# Mutations in a minibinder designed against VapC43

The target was the putative bacterial ribonuclease VapC43.

Target sequence: MSFGIDVNILLYASDRSSPWHEKASAFLQRCAAGSEVFCIAWVTAQSYLRMATHGSIFAQPLSADEAAGNVEALLALPHCRALWEDEGFWEVYR

Starting binder sequence: MRKIFVVKFKVNGRLFSIVMIFEDGRVKVYVFDEDDEDYVKEVDIDKEVSSDDIFDVFKVLKEAYKKLGFKDVEILSVEAVEE

Backbone model:
């Protein structure tokens, strides 16, 4: 069975000031060790990159490189899959 | 504050452990083969990292795999030992 990661989990894990920060981080830790495949949809990656780097949303926004690096760190996990048409979209968009 | 992550993983049917020790914005990484007591590798990670950022934990793990040339890694467990 596989499931998609909610963009809010990624945002909470990136935001130390969020009351959900620790729970989101623990959830991602469990995903990394789980036997289930989890997925990052293209729209989720796009939304994360836009929101995590936006000063109106985060008091301490990430740089574009930091946000992209976070997505790439997840995609490097053995059980994480990208749900986009091909890798070319990521390289152009980032 | 010091925090330790232990990751158990499998590569080509062999079991390994990686120990990541985060302290003072740095991380020390040691890799052990579960079936070969003489196998111990230290992996040099030359960047600032925080154990409070789970993405940094994943980035350290990715860099360790890359430097050791491990491919097709199957992660079995990720455990935090101390806070």
């Amino acid at each position: 069975m596989s499931f998609g990661i909610d963009v809010n989990i990624l945002l909470y894990a990136s935001d130390r000031s969020s009351p959900w920060h620790e729970k989101a981080s623990a959830f991602l830790q469990r995903c990394a060790a789980g036997s289930e495949v989890f997925c990052i949809a293209w729209v989720t990656a796009q939304s994360y990159l836009r929101m995590a780097t936006h000063g109106s949303i985060f008091a301490q926004p990430l740089s574009a490189d930091e946000a992209a690096g976070n997505v790439e760190a997840l995609l490097a996990l053995p059980h994480c899959r990208a749900l986009w048409e091909d890798e070319g979209f990521w390289e152009v968009y980032r | 504050m010091r925090k330790i992550f232990v990751v158990k993983f499998k590569v080509n049917g062999r079991l390994f452990s990686i120990v990541m020790i985060f302290e003072d914005g740095r991380v020390k990484v040691y890799v052990f083969d579960e079936d070969d007591e003489d196998y111990v590798k230290e992996v040099d990670i030359d960047k600032e990292v925080s154990s409070d950022d789970i993405f940094d934990v994943f980035k350290v793990l990715k860099e360790a795999y890359k430097k050791l040339g491990f491919k097709d890694v199957e992660i079995l467990s990720v455990e935090a030992v101390e806070e």

All structures and effects described here were computed, and none rests on a binding measurement.

## Trial 1: Ser51Lys and Asp72Asn

Ser51 and Asp72 lay in loops of the binder, and neither had a stable contact with the target. Mutating them together gave a predicted gain, and the variant became the working design.

The binder shifted. Lys51 formed a backbone hydrogen bond with target Gln29, while Asn72 made no lasting contact. Binder Lys3 also bonded to Gln29, and the backbone bond of binder Asp52 moved from target His21 to Ser25. These bonds may have outweighed the costs: Asp52 now lay near the like charge of target Glu22, and binder Phe55 and Phe58 left target Leu10 and Leu28, respectively. Neither mutation could be credited alone.

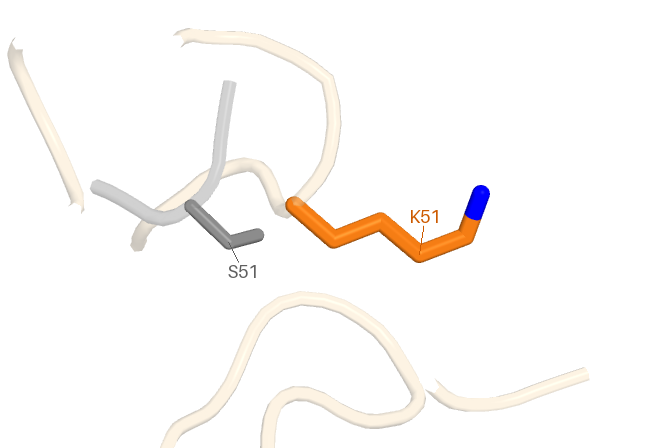
Ser51Lys, with the old side chain in gray and the new in orange; target residues, blue in the close-ups, are too distant to appear here. These views use one predicted model apiece and draw its polar contacts as dashes; some don't hold up in repeat predictions, and the text doesn't count them.

## Trial 2: Ile54Glu and Lys59Asn

In the binder's first helix, Ile54 rested against target Ser25, Leu28 and Gln29 and made a backbone hydrogen bond to Ser25. Lys59 formed a salt bridge with target Glu66. Predicted affinity fell sharply, and the pair was discarded.

The variant could not be placed reliably on the target. Burying a carboxylate beside Leu28 would be costly, and asparagine cannot form a salt bridge, so either mutation may have contributed.

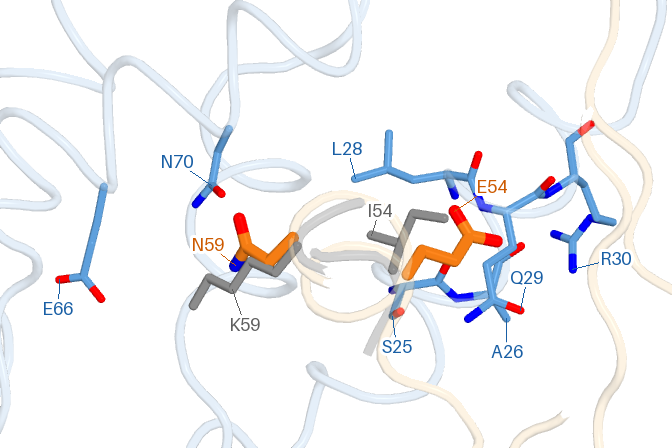
Ile54Glu and Lys59Asn, overlaid on the earlier pose near target Ser25, Leu28, Gln29 and Glu66.

## Trial 3: Lys51Thr and Asp53Ser

Binder Lys51 had a backbone bond to target Gln29. In the same loop, Asp53 lay against target Arg16 and His21 and formed a salt bridge with the arginine. The result was a predicted loss, so the working design stood.

Neither new residue kept a stable contact. The binder moved, and its Lys3 and Asp52 lost their bonds to target Gln29 and Ser25. Asp52 paired with Arg16 instead, apparently without making up for the missing interactions.

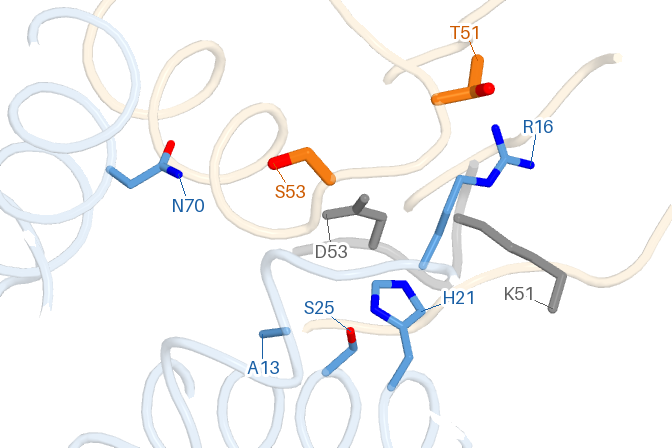
Asp53Ser and Lys51Thr, with target Arg16, His21 and Ser25.

## Trial 4: Lys3Thr and Asp53Gln

Lys3, on the binder's first strand, hydrogen-bonded to target Gln29, while Asp53 engaged target Arg16 and His21. Predicted affinity fell, and the mutations were dropped.

Thr3, probably too short, had no persistent partner, and the neutral Gln53 only grazed Arg16. Binder Lys51 and Lys59 also lost their links to target Gln29 and Glu66. As in trial 3, the result was consistent with a need for negative charge at position 53.

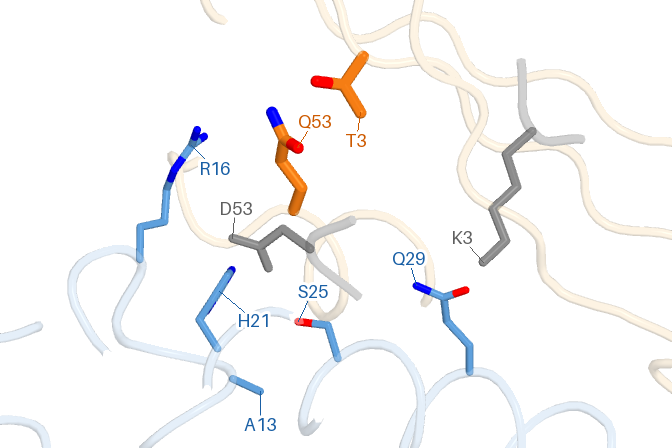
Asp53Gln and Lys3Thr, with target Arg16, His21 and Gln29.

## Trial 5: Lys3Gln and Ala80Tyr

This trial replaced binder Lys3, the partner of target Gln29, and Ala80, which sat on the fifth strand in slight contact with target Ala33. A predicted loss followed, leaving the working design in place.

In a shifted pose, Gln3 merely brushed target Arg16 and Tyr80 brushed Gln29. Binder Lys51 and Asp52 lost their backbone bonds, although Asp52 gained a salt bridge to Arg16. Losing the lysine's hydrogen bond may have mattered again, but the tyrosine's effect could not be separated.

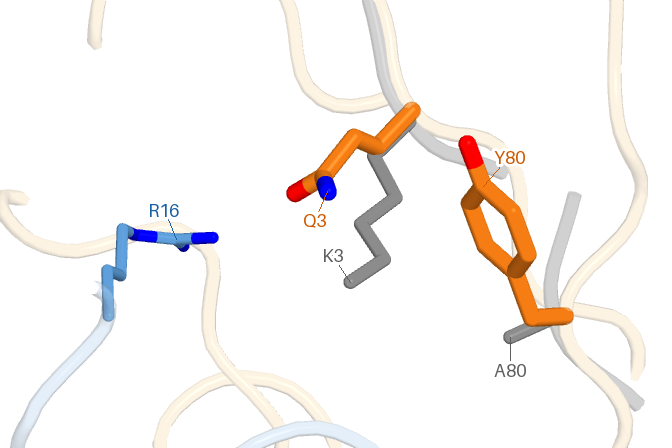
Lys3Gln and Ala80Tyr near target Arg16, with the earlier binder overlaid on the new pose.

## Trial 6: Ile54Asp and Phe55His

Binder Ile54 covered target Ser25, Leu28 and Gln29, and its helical neighbor Phe55 contacted target Ala13, Leu28, Asn70 and Leu74. The pair produced a large predicted loss and was rejected.

No dependable binding arrangement emerged. Both substitutions put polar groups against a largely nonpolar surface, which probably made it less favorable to exclude water there.

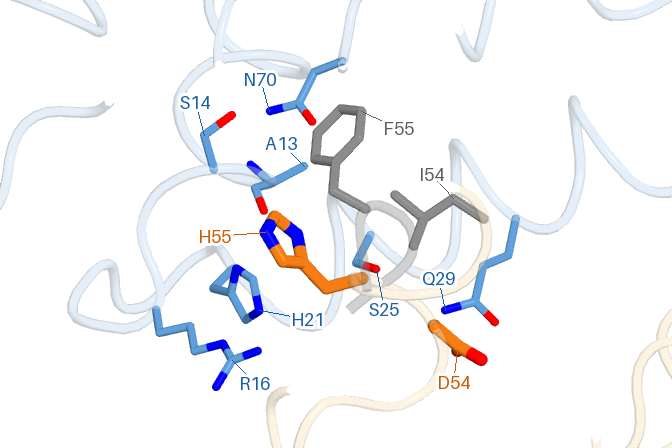
Phe55His and Ile54Asp, overlaid on the earlier pose near target Ala13, Ser25, Gln29 and Asn70.

## Trial 7: Leu76Ile

Leu76, on the binder's fifth strand, had only a marginal contact with target Pro78. Predicted affinity was essentially unchanged, and leucine was retained.

Ile76 lightly touched target Ala33 in a shifted pose. Binder Lys3 and Lys51 released target Gln29, while binder Phe55 and Phe58 regained target Leu10 and Leu28. These exchanges may have roughly canceled.

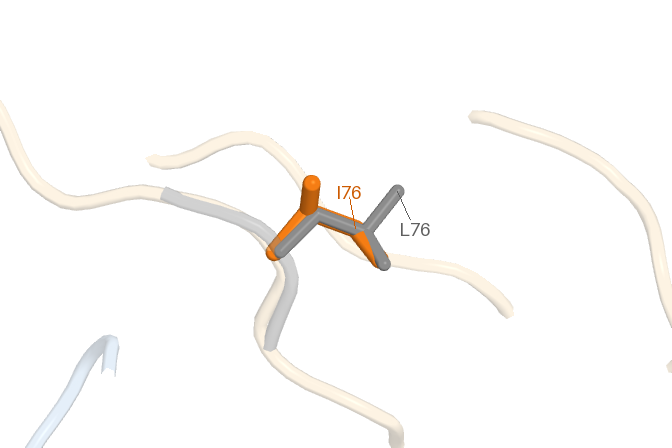
Leu76Ile, with the earlier binder overlaid on the new pose and no target residue near enough to show.

## Trial 8: Ile75Leu

Binder Ile75, also on the fifth strand, lay against target Pro78. Exchanging it for its isomer caused a steep fall in predicted affinity, and the mutation was not kept.

The position of the binder became uncertain, an effect that the Pro78 contact alone did not explain. Isoleucine branches at the β-carbon and favors strands more than leucine does, so it may have supported the local fold.

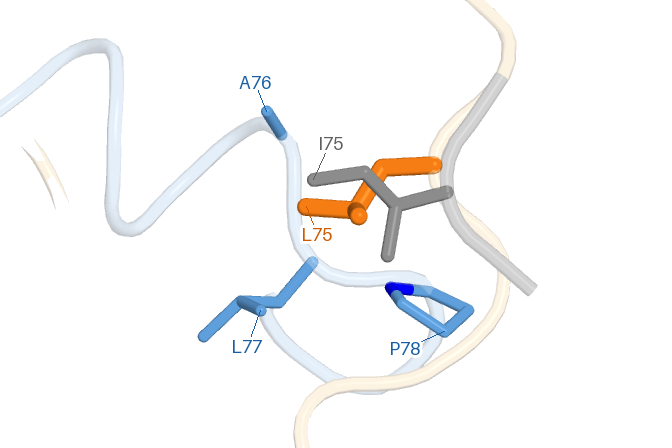
Ile75Leu, overlaid on the earlier pose beside target Ala76, Leu77 and Pro78.

## Trial 9: Phe58Lys

The ring of Phe58 projected from the binder's first helix onto target Ala73 and Leu74. With lysine there, the predicted loss was large, and the working design kept phenylalanine.

The modelled complex was no longer well defined. Alanine and leucine offer no partner for a charged amino group, and a flexible chain probably covered them less well than a broad ring.

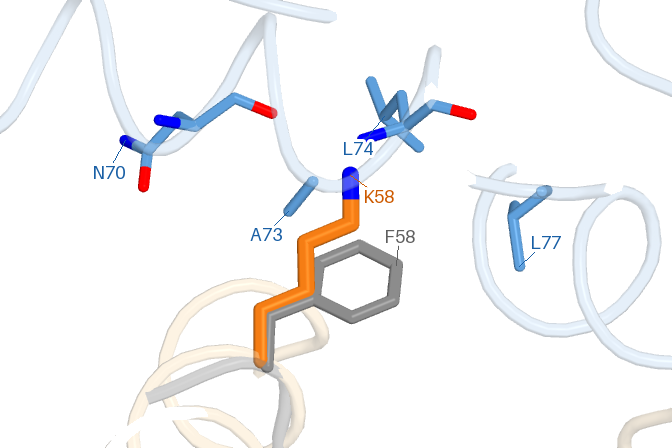
Phe58Lys, overlaid on the earlier pose near target Asn70, Ala73, Leu74 and Leu77.

## Trial 10: Asp53Pro

Binder Asp53, which contacted target His21 and paired with Arg16, was this time mutated alone. Predicted affinity dropped markedly, and proline was rejected.

No trustworthy pose was obtained. Like serine and glutamine, proline removed the negative charge. It also restricts the backbone and lacks an amide hydrogen, which might explain the greater damage just ahead of the binder's helix.

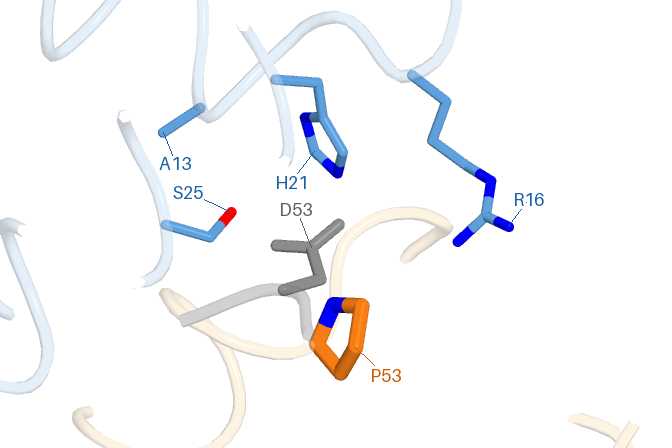
Asp53Pro, with target Ala13, Arg16, His21 and Ser25.

## Trial 11: Phe5Met and Phe58Glu

Phe5, on the binder's first strand, leaned against target Gln29, and Phe58 covered target Ala73 and Leu74. Replacing both rings brought a large predicted loss, and neither mutation was carried forward.

The variant had no reliable placement. Together with trial 9, this suggested that the patch beneath position 58 disfavored charge of either sign, although Phe5Met could also have been responsible.

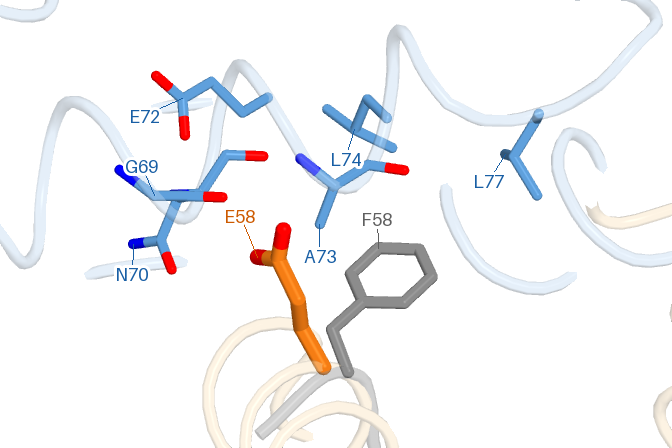
Phe58Glu, overlaid on the earlier pose near target Ala73, Leu74 and Leu77.

## Trial 12: Phe5Leu

Here the mutation of binder Phe5, adjacent to target Gln29, was made on its own. Predicted affinity fell substantially, so phenylalanine stayed.

The binder's orientation could not be established. Because leucine is also hydrophobic, the ring's size or flatness probably mattered, either for meeting the glutamine or for supporting the binder's own structure.

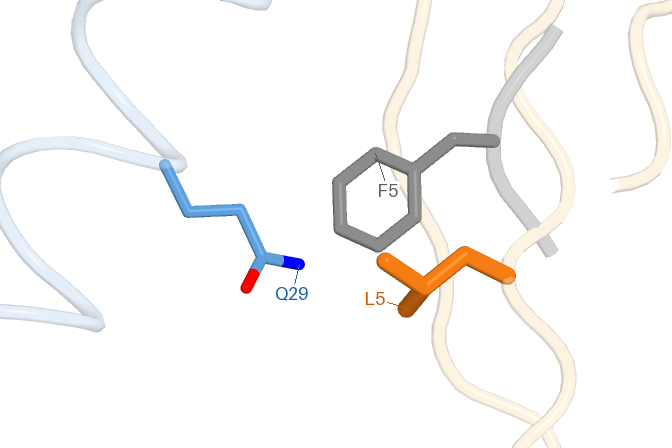
Phe5Leu, with target Gln29.

## Trial 13: Asp56Asn and Ile75Val

Asp56, in the binder's first helix, formed a salt bridge with target Arg16, and Ile75 contacted target Pro78. The outcome was a predicted loss, and the variant was set aside.

Asn56 had no stable contact, while Val75 met target Ala32 as the binder moved. Binder Asp52 took up Arg16, but Lys3 and Lys51 lost their bonds to target Gln29. Removing the charge at position 56 was a plausible cause. The loss was milder than with Ile75Leu, perhaps because valine preserved β-branching.

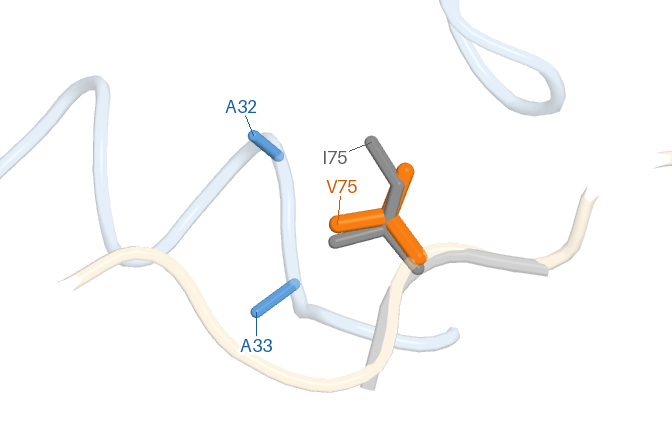
Ile75Val near target Ala32 and Ala33, with the earlier binder overlaid on the new pose.

## Trial 14: Ala80Ile

The methyl group of binder Ala80 only just reached target Ala33. Predicted affinity rose with isoleucine, and this variant became the working design.

Ile80 settled against both Gln29 and Ala33 of the target, although binder Lys51 lost its backbone bond to Gln29. The larger, strand-favoring side chain probably filled space that alanine had left open. Bulk alone seemed insufficient, since tyrosine had made little contact in trial 5, albeit alongside another mutation.

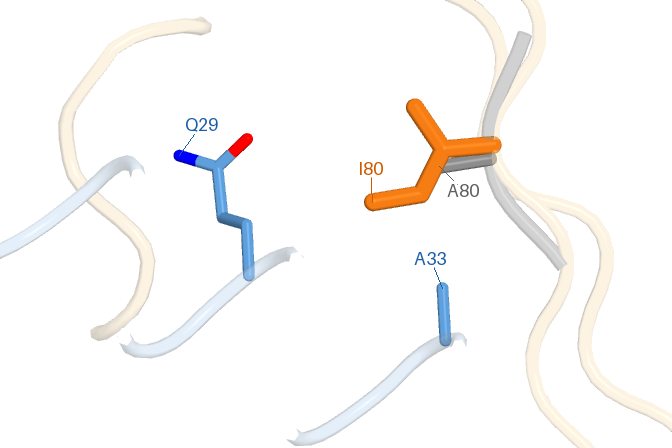
Ala80Ile, with target Gln29 and Ala33.

## Trial 15: Asp52Tyr and Val78Glu

Binder Asp52 made a backbone bond to target Ser25 and lay near the like-charged Glu22. Val78, on the fifth strand, sat against target Ala32 and Ala33. The predicted loss was severe, and both mutations were abandoned.

No credible complex resulted. Any relief of repulsion from Glu22 may have been outweighed by placing a carboxylate against the alanines, or the tyrosine itself may have fitted poorly.

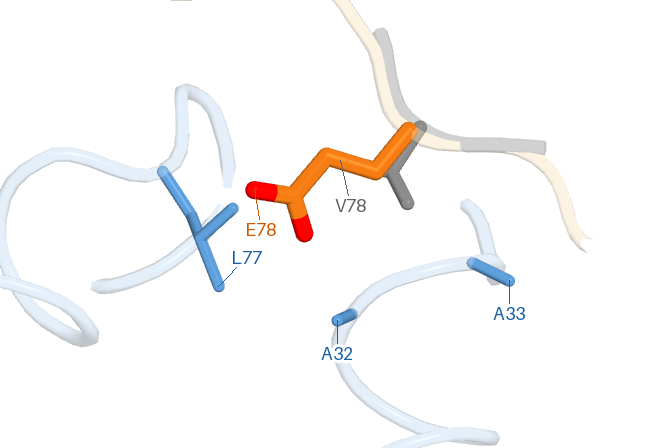
Val78Glu, overlaid on the earlier pose near target Ala32, Ala33 and Leu77.

## Trial 16: Phe5Trp and Asp33Leu

In the current working design, binder Phe5 only skimmed target Gln29. Asp33, on the binder's third strand, had no lasting target contact. Together the mutations gave a large predicted gain and were adopted into the working design.

Trp5 made fuller contact with Gln29, whereas Leu33 remained away from the target. A broader ring lying against the glutamine would fit the earlier losses with leucine and methionine. However, Leu33 might have helped through the binder's fold, and the two effects were not separated.

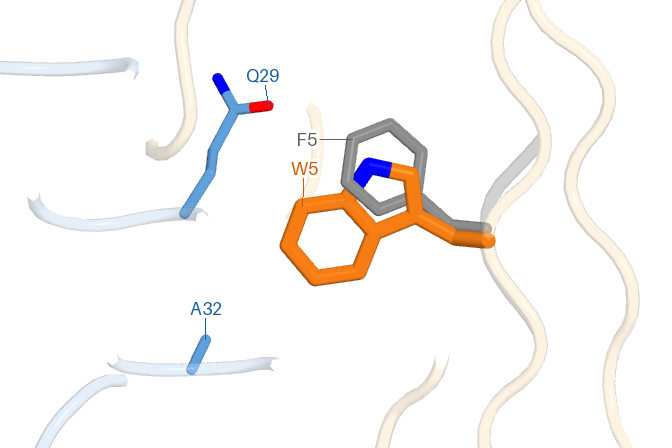
Phe5Trp, with target Gln29 and Ala32.

## Trial 17: Leu76Tyr

Binder Leu76 was still in glancing contact with target Pro78. Tyrosine made no appreciable difference to predicted affinity and was not adopted.

Tyr76 touched Pro78 just as lightly, and binder Trp5 gained contact with target Ala32. As with isoleucine, the result suggested that position 76 was peripheral to the interface.

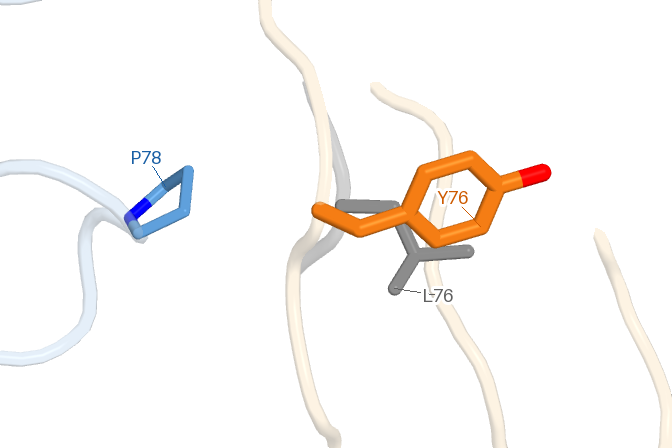
Leu76Tyr, with target Pro78.

## Final design

The best design came from trial 16 and carried Phe5Trp, Asp33Leu, Ser51Lys, Asp72Asn and Ala80Ile. It showed a large predicted gain over the starting binder, with a confidently modelled interface.

Final binder sequence: MRKIWVVKFKVNGRLFSIVMIFEDGRVKVYVFLEDDEDYVKEVDIDKEVSKDDIFDVFKVLKEAYKKLGFKNVEILSVEIVEE

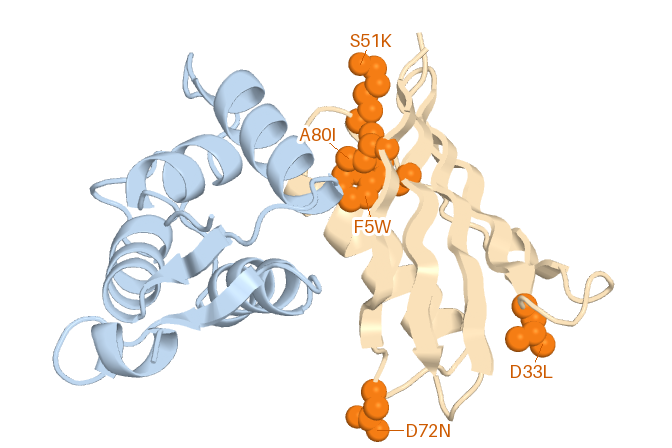
The final complex, with the target in pale blue, the binder in pale orange and side chains that differ from the start as orange spheres.

## What the predictions favored

The predictions favored a hydrophobic face on the binder's first helix: Ile54 against target Leu28 and Gln29, Phe55 against Ala13, Ser14, Asn70 and Leu74, and Phe58 against Ala73 and Leu74. Beside it, the acidic binder residues Asp53 and Asp56 paired with target Arg16, and positions 52 and 54 made backbone bonds to target Ser25.

On the strands, the preferred arrangement placed a large aromatic ring at binder position 5 and a long hydrogen-bond donor, Lys3, against target Gln29. β-Branched hydrophobic residues completed the interface, with binder Ile75 at target Pro78, Val78 at Ala32 and Ala33, and Ile80 at Gln29 and Ala33. Position 76 tolerated both alternatives tried.

The clearest mutations to avoid, each giving a large predicted loss alone, were Phe5Leu, Asp53Pro, Phe58Lys and Ile75Leu. Paired mutations also argued, less directly, against charged or polar side chains at binder positions 54, 55 and 78, against replacing Lys3, and against neutralizing the aspartates that faced target Arg16.